# Nanobody design against a PqqD family protein

The target was a PqqD family protein from an Ignavibacteria bacterium.

Target sequence: MKLQKNLALSESGFAFHSSTGDTFLLNDTGNFILHLIQSGNNEAEILNSVIEEFDVEKNIAEKDLIDFISRIKNFNLIEAE

Starting nanobody, numbered sequentially along the chain: QVQLVESGGGLVQAGGSLRLSCAASGFSFPVWRMEWYRQAPGKEREGLASIESSGHGTRYADSVKGRFTISRDNAKNTVYLQMNSLKPEDTAVYYCNVLVELSRGIYLIYWGQGTQVTVSA

Structure prediction before any mutation:
């Protein structure tokens, strides 16, 4: 799972898509997940990091992560498979 | 197509007042937040004030607190910045932005082109 090549992230939650000119803002959880994807983490590693960082139950975190990944695919923030 | 049109900038003497407007149109998603920023020559862009669509949750930078007031007219999709007791240090290009909610926790940001404010001694 990879970010779009032309997507630039900031530490404050901004994501800039240079091909479209779009600038996105993500909440703290979304920004955390995008940086983990940028660092080369797989979905299982991301899930574990989210559980630890936000102290959330595994079943809830897993569902939320699947939903989030689906949403960021729709907004073209990650590469399609 | 999304448009942000800033107006109300100009030249004013120290101690004076200006009212900036930013009219926003063409959005396909609900507006969540509107903000004002400024950038002086050689400086980084500084956030000044924000207002949520509900009218609650206004925030101000310490540098402008008590002198500047953000407000909005939801019927016109317009945000205002009332600037009082202006100082030469307030000289900058002033930008508005609009954040629309695409999905919970994911927002899209549009920026205006900016309006020049010059405060003379």
């Amino acid at each position: 799972m990879k970010l779009q090549k032309n997507l630039a992230l900031s530490e404050s939650g901004f994501a800039f898509h240079s091909s479209t000119g779009d600038t996105f803002l993500l909440n703290d959880t979304g920004n955390f997940i995008l940086h983990l994807i940028q660092s080369g983490n797989n979905e299982a590693e991301i899930l574990n990091s989210v559980i630890e960082e936000f102290d959330v139950e595994k079943n809830i975190a897993e569902k939320d992560l699947i939903d989030f990944i689906s949403r960021i695919k729709n907004f073209n923030l990650i590469e399609a498979e | 197509q999304v448009q942000l049109v800033e107006s109300g900038g100009g030249l004013v003497q120290a101690g004076g007042s200006l009212r900036l407007s930013c009219a926003a149109s063409g959005f396909s998603f609900p507006v969540w937040r509107m903000e004002w920023y400024r950038q002086a020559p050689g400086k980084e862009r500084e956030g000044l004030a924000s207002i949520e669509s509900s009218g609650h949750g206004t925030r101000y930078a310490d540098s402008v607190k008590g002198r500047f007031t953000i407000s909005r007219d939801n019927a016109k999709n317009t945000v205002y910045l009332q600037m009082n007791s202006l100082k030469p240090e307030d000289t900058a290009v002033y930008y508005c932005n609009v954040l629309v909610e695409l999905s919970r926790g994911i927002y899209l940001i549009y920026w205006g082109q900016g309006t020049q404010v010059t405060v003379s001694a």

All structures and outcomes here were computed, not measured.

## CDR3 and CDR1 around the target's F24 and R71

The first candidate, L108F in CDR3, ranked about level with the starting nanobody, the initial reference. Phenylalanine lay against the target's D22 and F24 just as leucine had, so the larger ring found no new partner, and the binder's I109 lost touch with target L25.

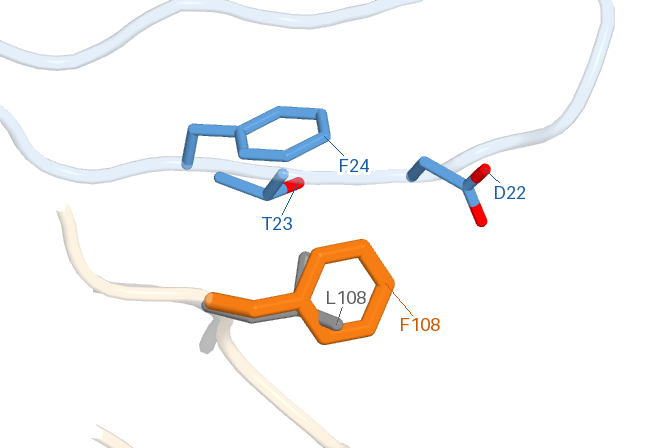
L108F beside target D22, T23 and F24, with the old side chain in gray, the new one in orange and target residues in blue. These views use one predicted model apiece and draw its polar contacts as dashes; only those that persist from model to model count as bonds in the text.

S103V, also in CDR3, left the ranking essentially unchanged. Serine had hydrogen-bonded to the target's R71 and touched F75, whereas valine, lacking a hydroxyl, packed against F68 and R71. The binder's I106 shifted from R71 and F75 toward F24 and L26, so lost and gained contacts may have offset each other.

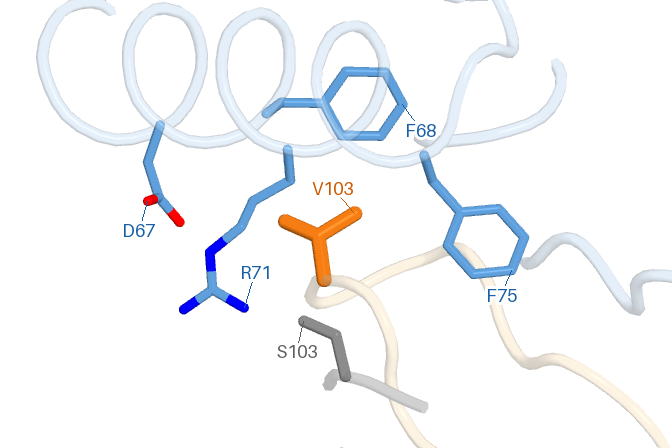
S103V with target D67, F68, R71 and F75.

F29D in CDR1 ranked better and became the reference. The phenylalanine had made no lasting contact, while aspartate formed a salt bridge with R71, on a target helix. CDR3 adjusted too: the backbone of L102 took over hydrogen bonding to R71 from S103 and R104, and S103 bonded to target D67. Pairing the arginine with an opposite charge probably drove the improvement.

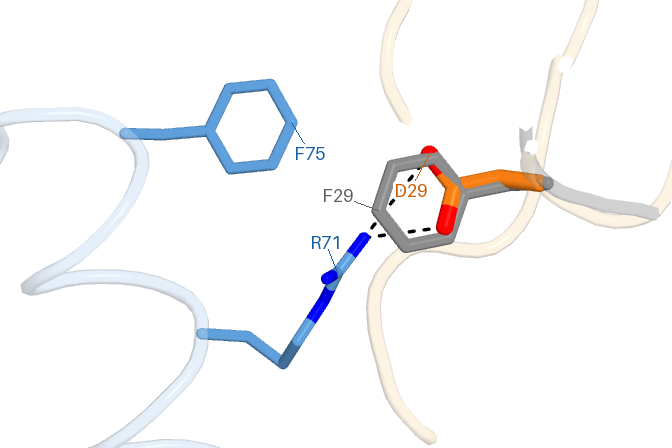
F29D near target R71 and F75, with the old binder laid onto the new pose.

D29Y/S103T brought a large predicted loss. Tyrosine rested on the target's F75 in place of the salt bridge to R71. Threonine still touched target F68 and R71, but lacked serine's hydrogen bonds to D67 and the F68 backbone. Either mutation could have contributed.

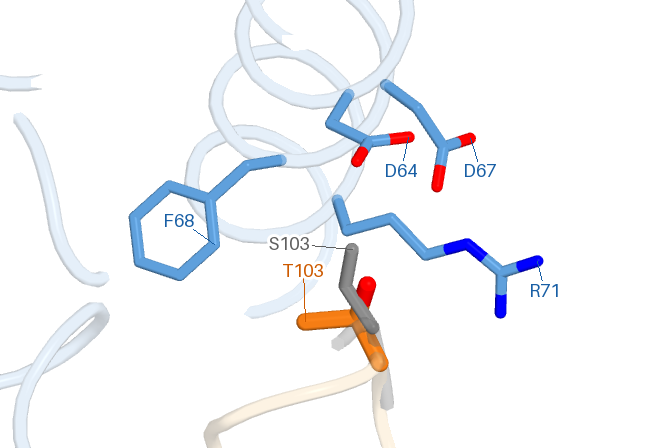
S103T with target D64, D67, F68 and R71.

S28T/D29F ranked worse than the reference. Binder position 28 made no steady contact as either residue, and the restored phenylalanine made none either. With the salt bridge went the hydrogen bonds from binder L102 to R71 and from S103 to D67, suggesting that the aspartate helped position CDR3.

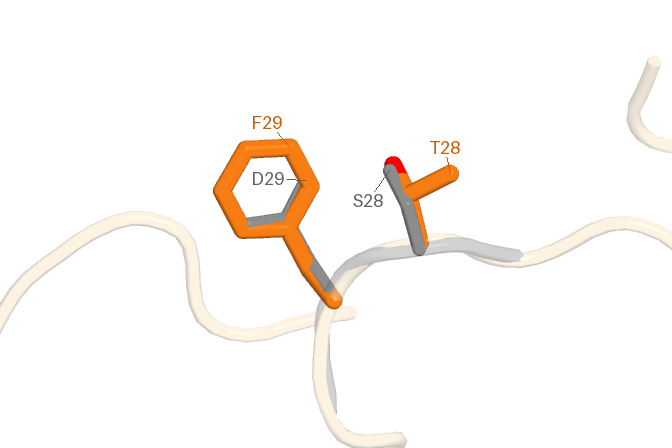
D29F and S28T, with the old binder laid onto the new pose and no target residue close enough to draw.

## CDR3 along the target's N27 loop and strands

G105H made no appreciable difference to the ranking, and the reference stood. Glycine had offered only a backbone hydrogen bond to the target's N27. Histidine kept it, added hydrogen bonds to N27 and D64, and also packed against T29, G30 and F68, although the binder's S103 lost its bond to D67. The cost of partly burying a polar ring may have cancelled the value of the new contacts.

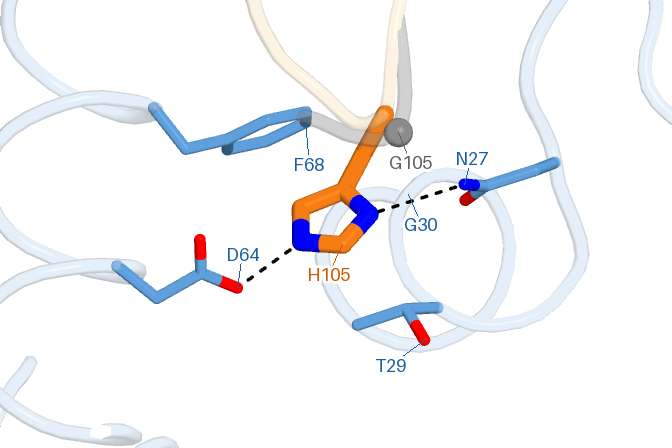
G105H among target N27, T29, G30, D64 and F68.

For L99P/L108F, the result was a predicted loss. Proline gave up leucine's contact with the target's L25, and F108 touched D22 and F24 but not F75, which L108 reached in this reference. The D29 salt bridge to R71 also disappeared. Since L108F alone had been neutral in the starting design, the backbone-restricting proline was the likelier cause, though it was not tested alone.

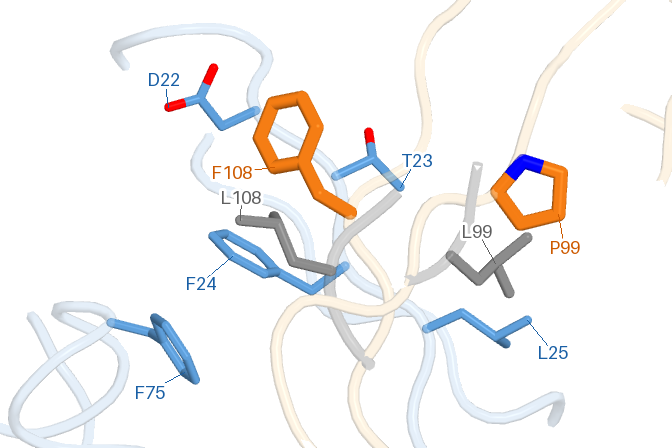
L108F and L99P with target D22, T23, F24, L25 and F75.

## The target's R71 helix and its surroundings

D29S ranked far worse. Serine made no steady contact in place of the salt bridge, and the binder's S103 and R104 returned to their original hydrogen bonds with R71. This single mutation indicated that being small and polar was not enough at position 29, and that the carboxylate probably mattered.

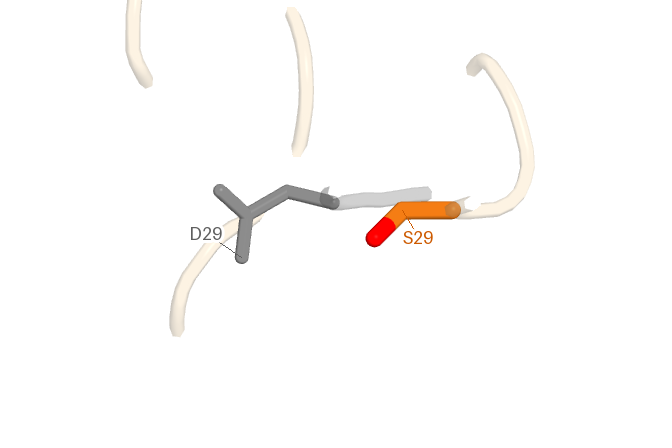
D29S, with the old binder laid onto the new pose and no target residue near enough to show.

L102D/I109L also produced a large predicted loss. In the reference, L102 lay on the target's F24 and F75, while I109 touched F14 and T23 and paired with the T23 backbone. The candidate could not be placed reliably on the target, so its contacts were unknown. A charge against aromatic rings would plausibly be costly, but the two mutations could not be separated.

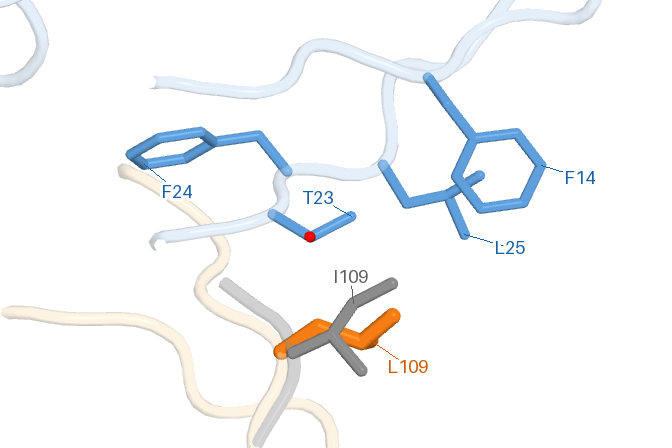
I109L near target F14, T23, F24 and L25, with the variant laid onto the earlier design's pose.

G105L/L108I gave a predicted gain, and both mutations were carried into the new reference. L105 kept the backbone bond to the target's N27 and packed against N27, T29, G30, D64 and F68, while I108 touched the same residues as the leucine before it. The binder's R104 gained a backbone bond to N27, though S103 lost its bond to D67. Histidine had covered the same patch without benefit, so a nonpolar side chain may suit it better, but a contribution from L108I could not be excluded.

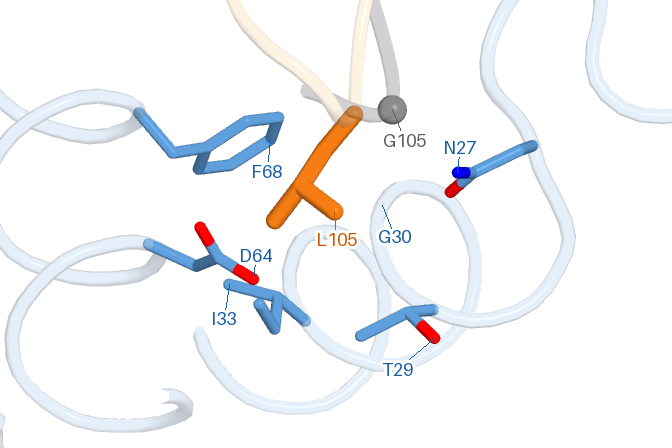
G105L among target N27, T29, G30, I33, D64 and F68.

## The target's F24, F75 and neighboring contacts

With L102S, the design ranked far worse. Leucine had packed across the target's F24, R71 and F75. Serine retained the backbone bond to R71 but packed only on F75, and the binder's I108 slipped off target D22. Binder I109 picked up F24, apparently without making up for the missing hydrophobic bulk.

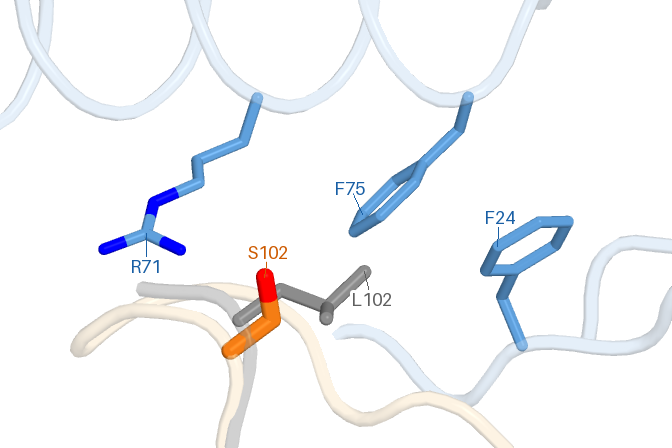
L102S with target F24, R71 and F75.

R104T/I109H came out as a predicted loss. Both positions kept their backbone hydrogen bonds, to the target's N27 and T23 respectively. However, threonine could not reproduce arginine's salt bridge with target D64, and histidine lost isoleucine's packing on F14. Either side chain might have accounted for the decline.

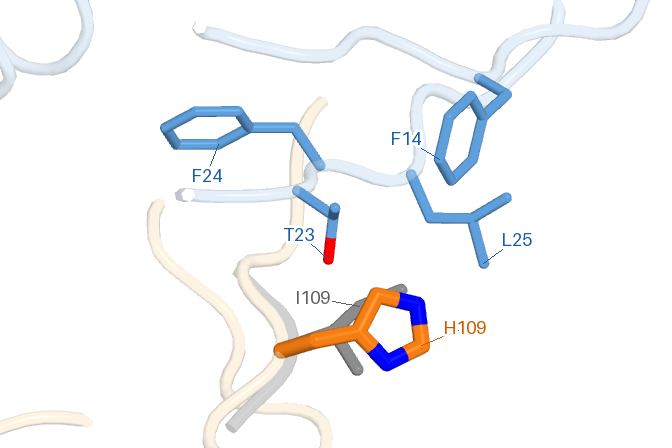
I109H with target F14, T23, F24 and L25.

A large predicted loss followed L102N. Asparagine is close to leucine in size and still touched the target's R71 and F75, but it missed F24. The D29 salt bridge and I108's contact with target D22 were lost as well. Size alone evidently did not suffice, and a polar amide seemed a poor match for this aromatic surface.

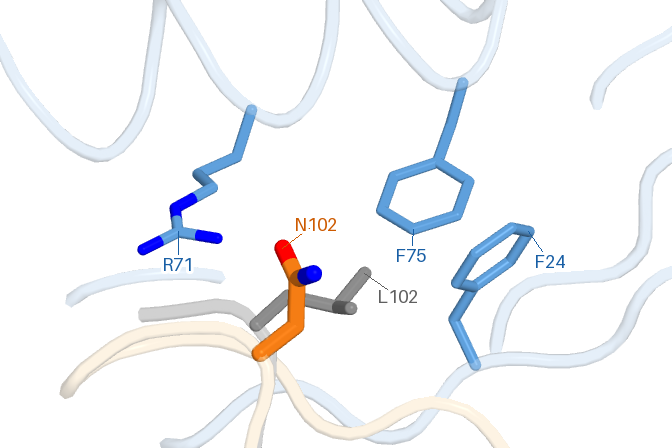
L102N with target F24, R71 and F75.

L102F/R104A ranked far below the reference. Although hydrophobic, phenylalanine also kept R71 and F75 while missing the target's F24, hinting that leucine's branched shape mattered. Alanine preserved the backbone bond to target N27 but removed the salt bridge with D64, which may have added to the loss.

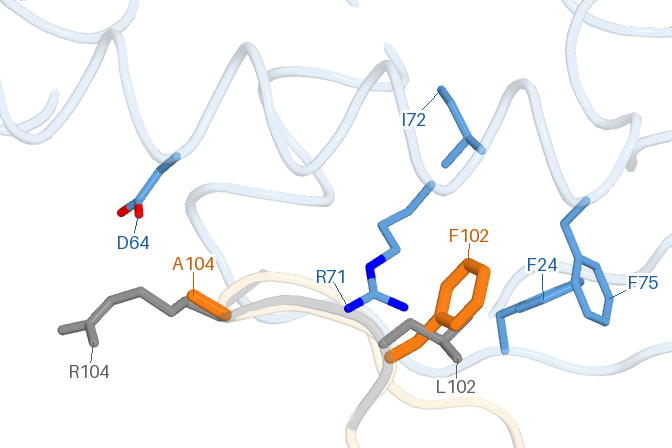
L102F and R104A with target F24, D64, R71, I72 and F75.

## The flanks of the interface, from the target's R71 to L25

D29F/S54D ranked worse. This time phenylalanine did pack on the target's R71 and F75, but that appeared a poor exchange for the salt bridge. Position 54, in CDR2, had no lasting target contact as serine or aspartate, so the added charge supplied no replacement.

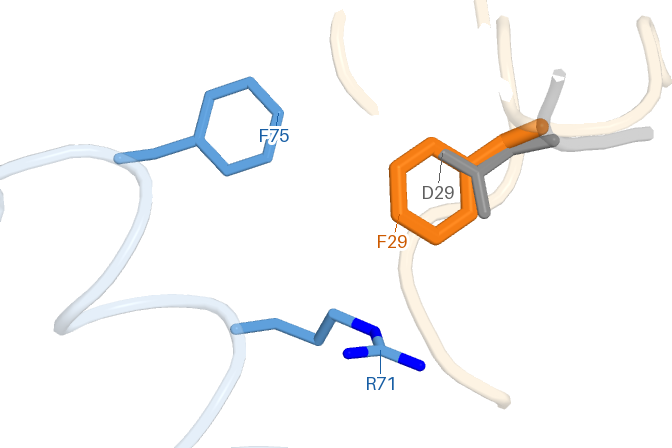
D29F with target R71 and F75.

L99F/V100L, in CDR3, ranked better and replaced the reference. L99 had only grazed the target's L25, whereas the larger phenylalanine packed against it. Neither valine nor leucine at position 100 made steady contact. Better coverage of L25 was the visible explanation, although V100L could have acted through the loop's conformation.

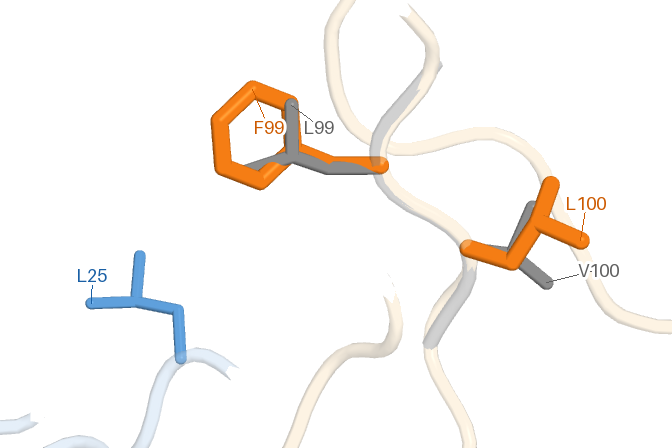
L99F and V100L with target L25.

L102F/S103G registered a predicted loss. Phenylalanine again missed the target's F24, and here the backbone bond to R71 went too. Glycine only brushed D67 and R71, where serine had packed on D67, and the binder's D29 lost its salt bridge. A poorer fit at position 102 and a more flexible loop could both have contributed.

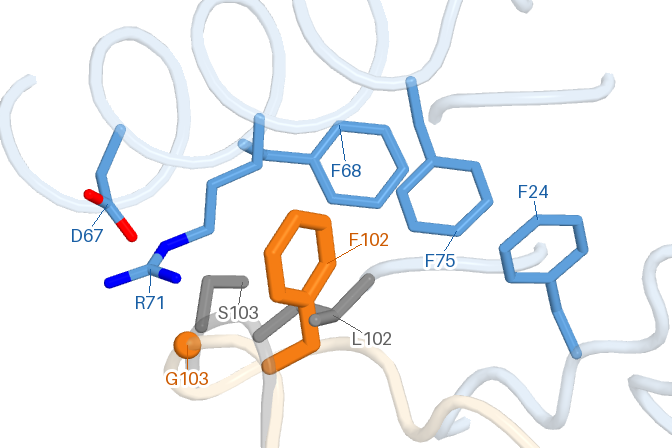
L102F and S103G with target F24, D67, F68, R71 and F75.

## The resulting interface

The best design carried F29D/L99F/V100L/G105L/L108I. It ranked far better than the start, with a confidently predicted interface.

Its sequence: QVQLVESGGGLVQAGGSLRLSCAASGFSDPVWRMEWYRQAPGKEREGLASIESSGHGTRYADSVKGRFTISRDNAKNTVYLQMNSLKPEDTAVYYCNVFLELSRLIYIIYWGQGTQVTVSA

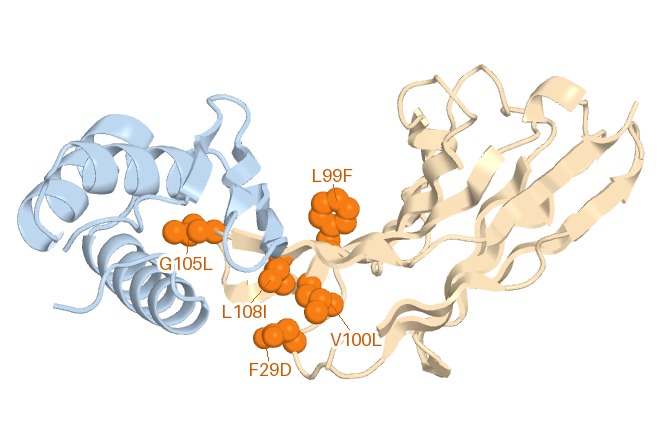
The whole final complex, with the target in pale blue, the binder in pale orange and side chains that differ from the start as orange spheres.

The predictions favored a CDR3 that ran along the target's strand, with backbone hydrogen bonds from binder I109, Y107 and L105 to target T23, L25 and N27. Its largely hydrophobic side chains covered the surrounding surface: I106 on target F24, L26 and F68, I108 on D22, F24 and F75, and I109 on F14.

The clearest predicted preferences were aspartate at binder position 29, paired with the target's R71, and leucine at 102, spanning F24, R71 and F75. Leucine at 105 beside the N27 loop, phenylalanine at 99 over L25 and arginine at 104 opposite D64 were also favored, though the evidence for each came from paired mutations.

The predictions argued against giving up the charge at binder position 29, and against polar or aromatic replacements at 102. More tentatively, they disfavored proline at 99, histidine at 109 and removal of the arginine at 104.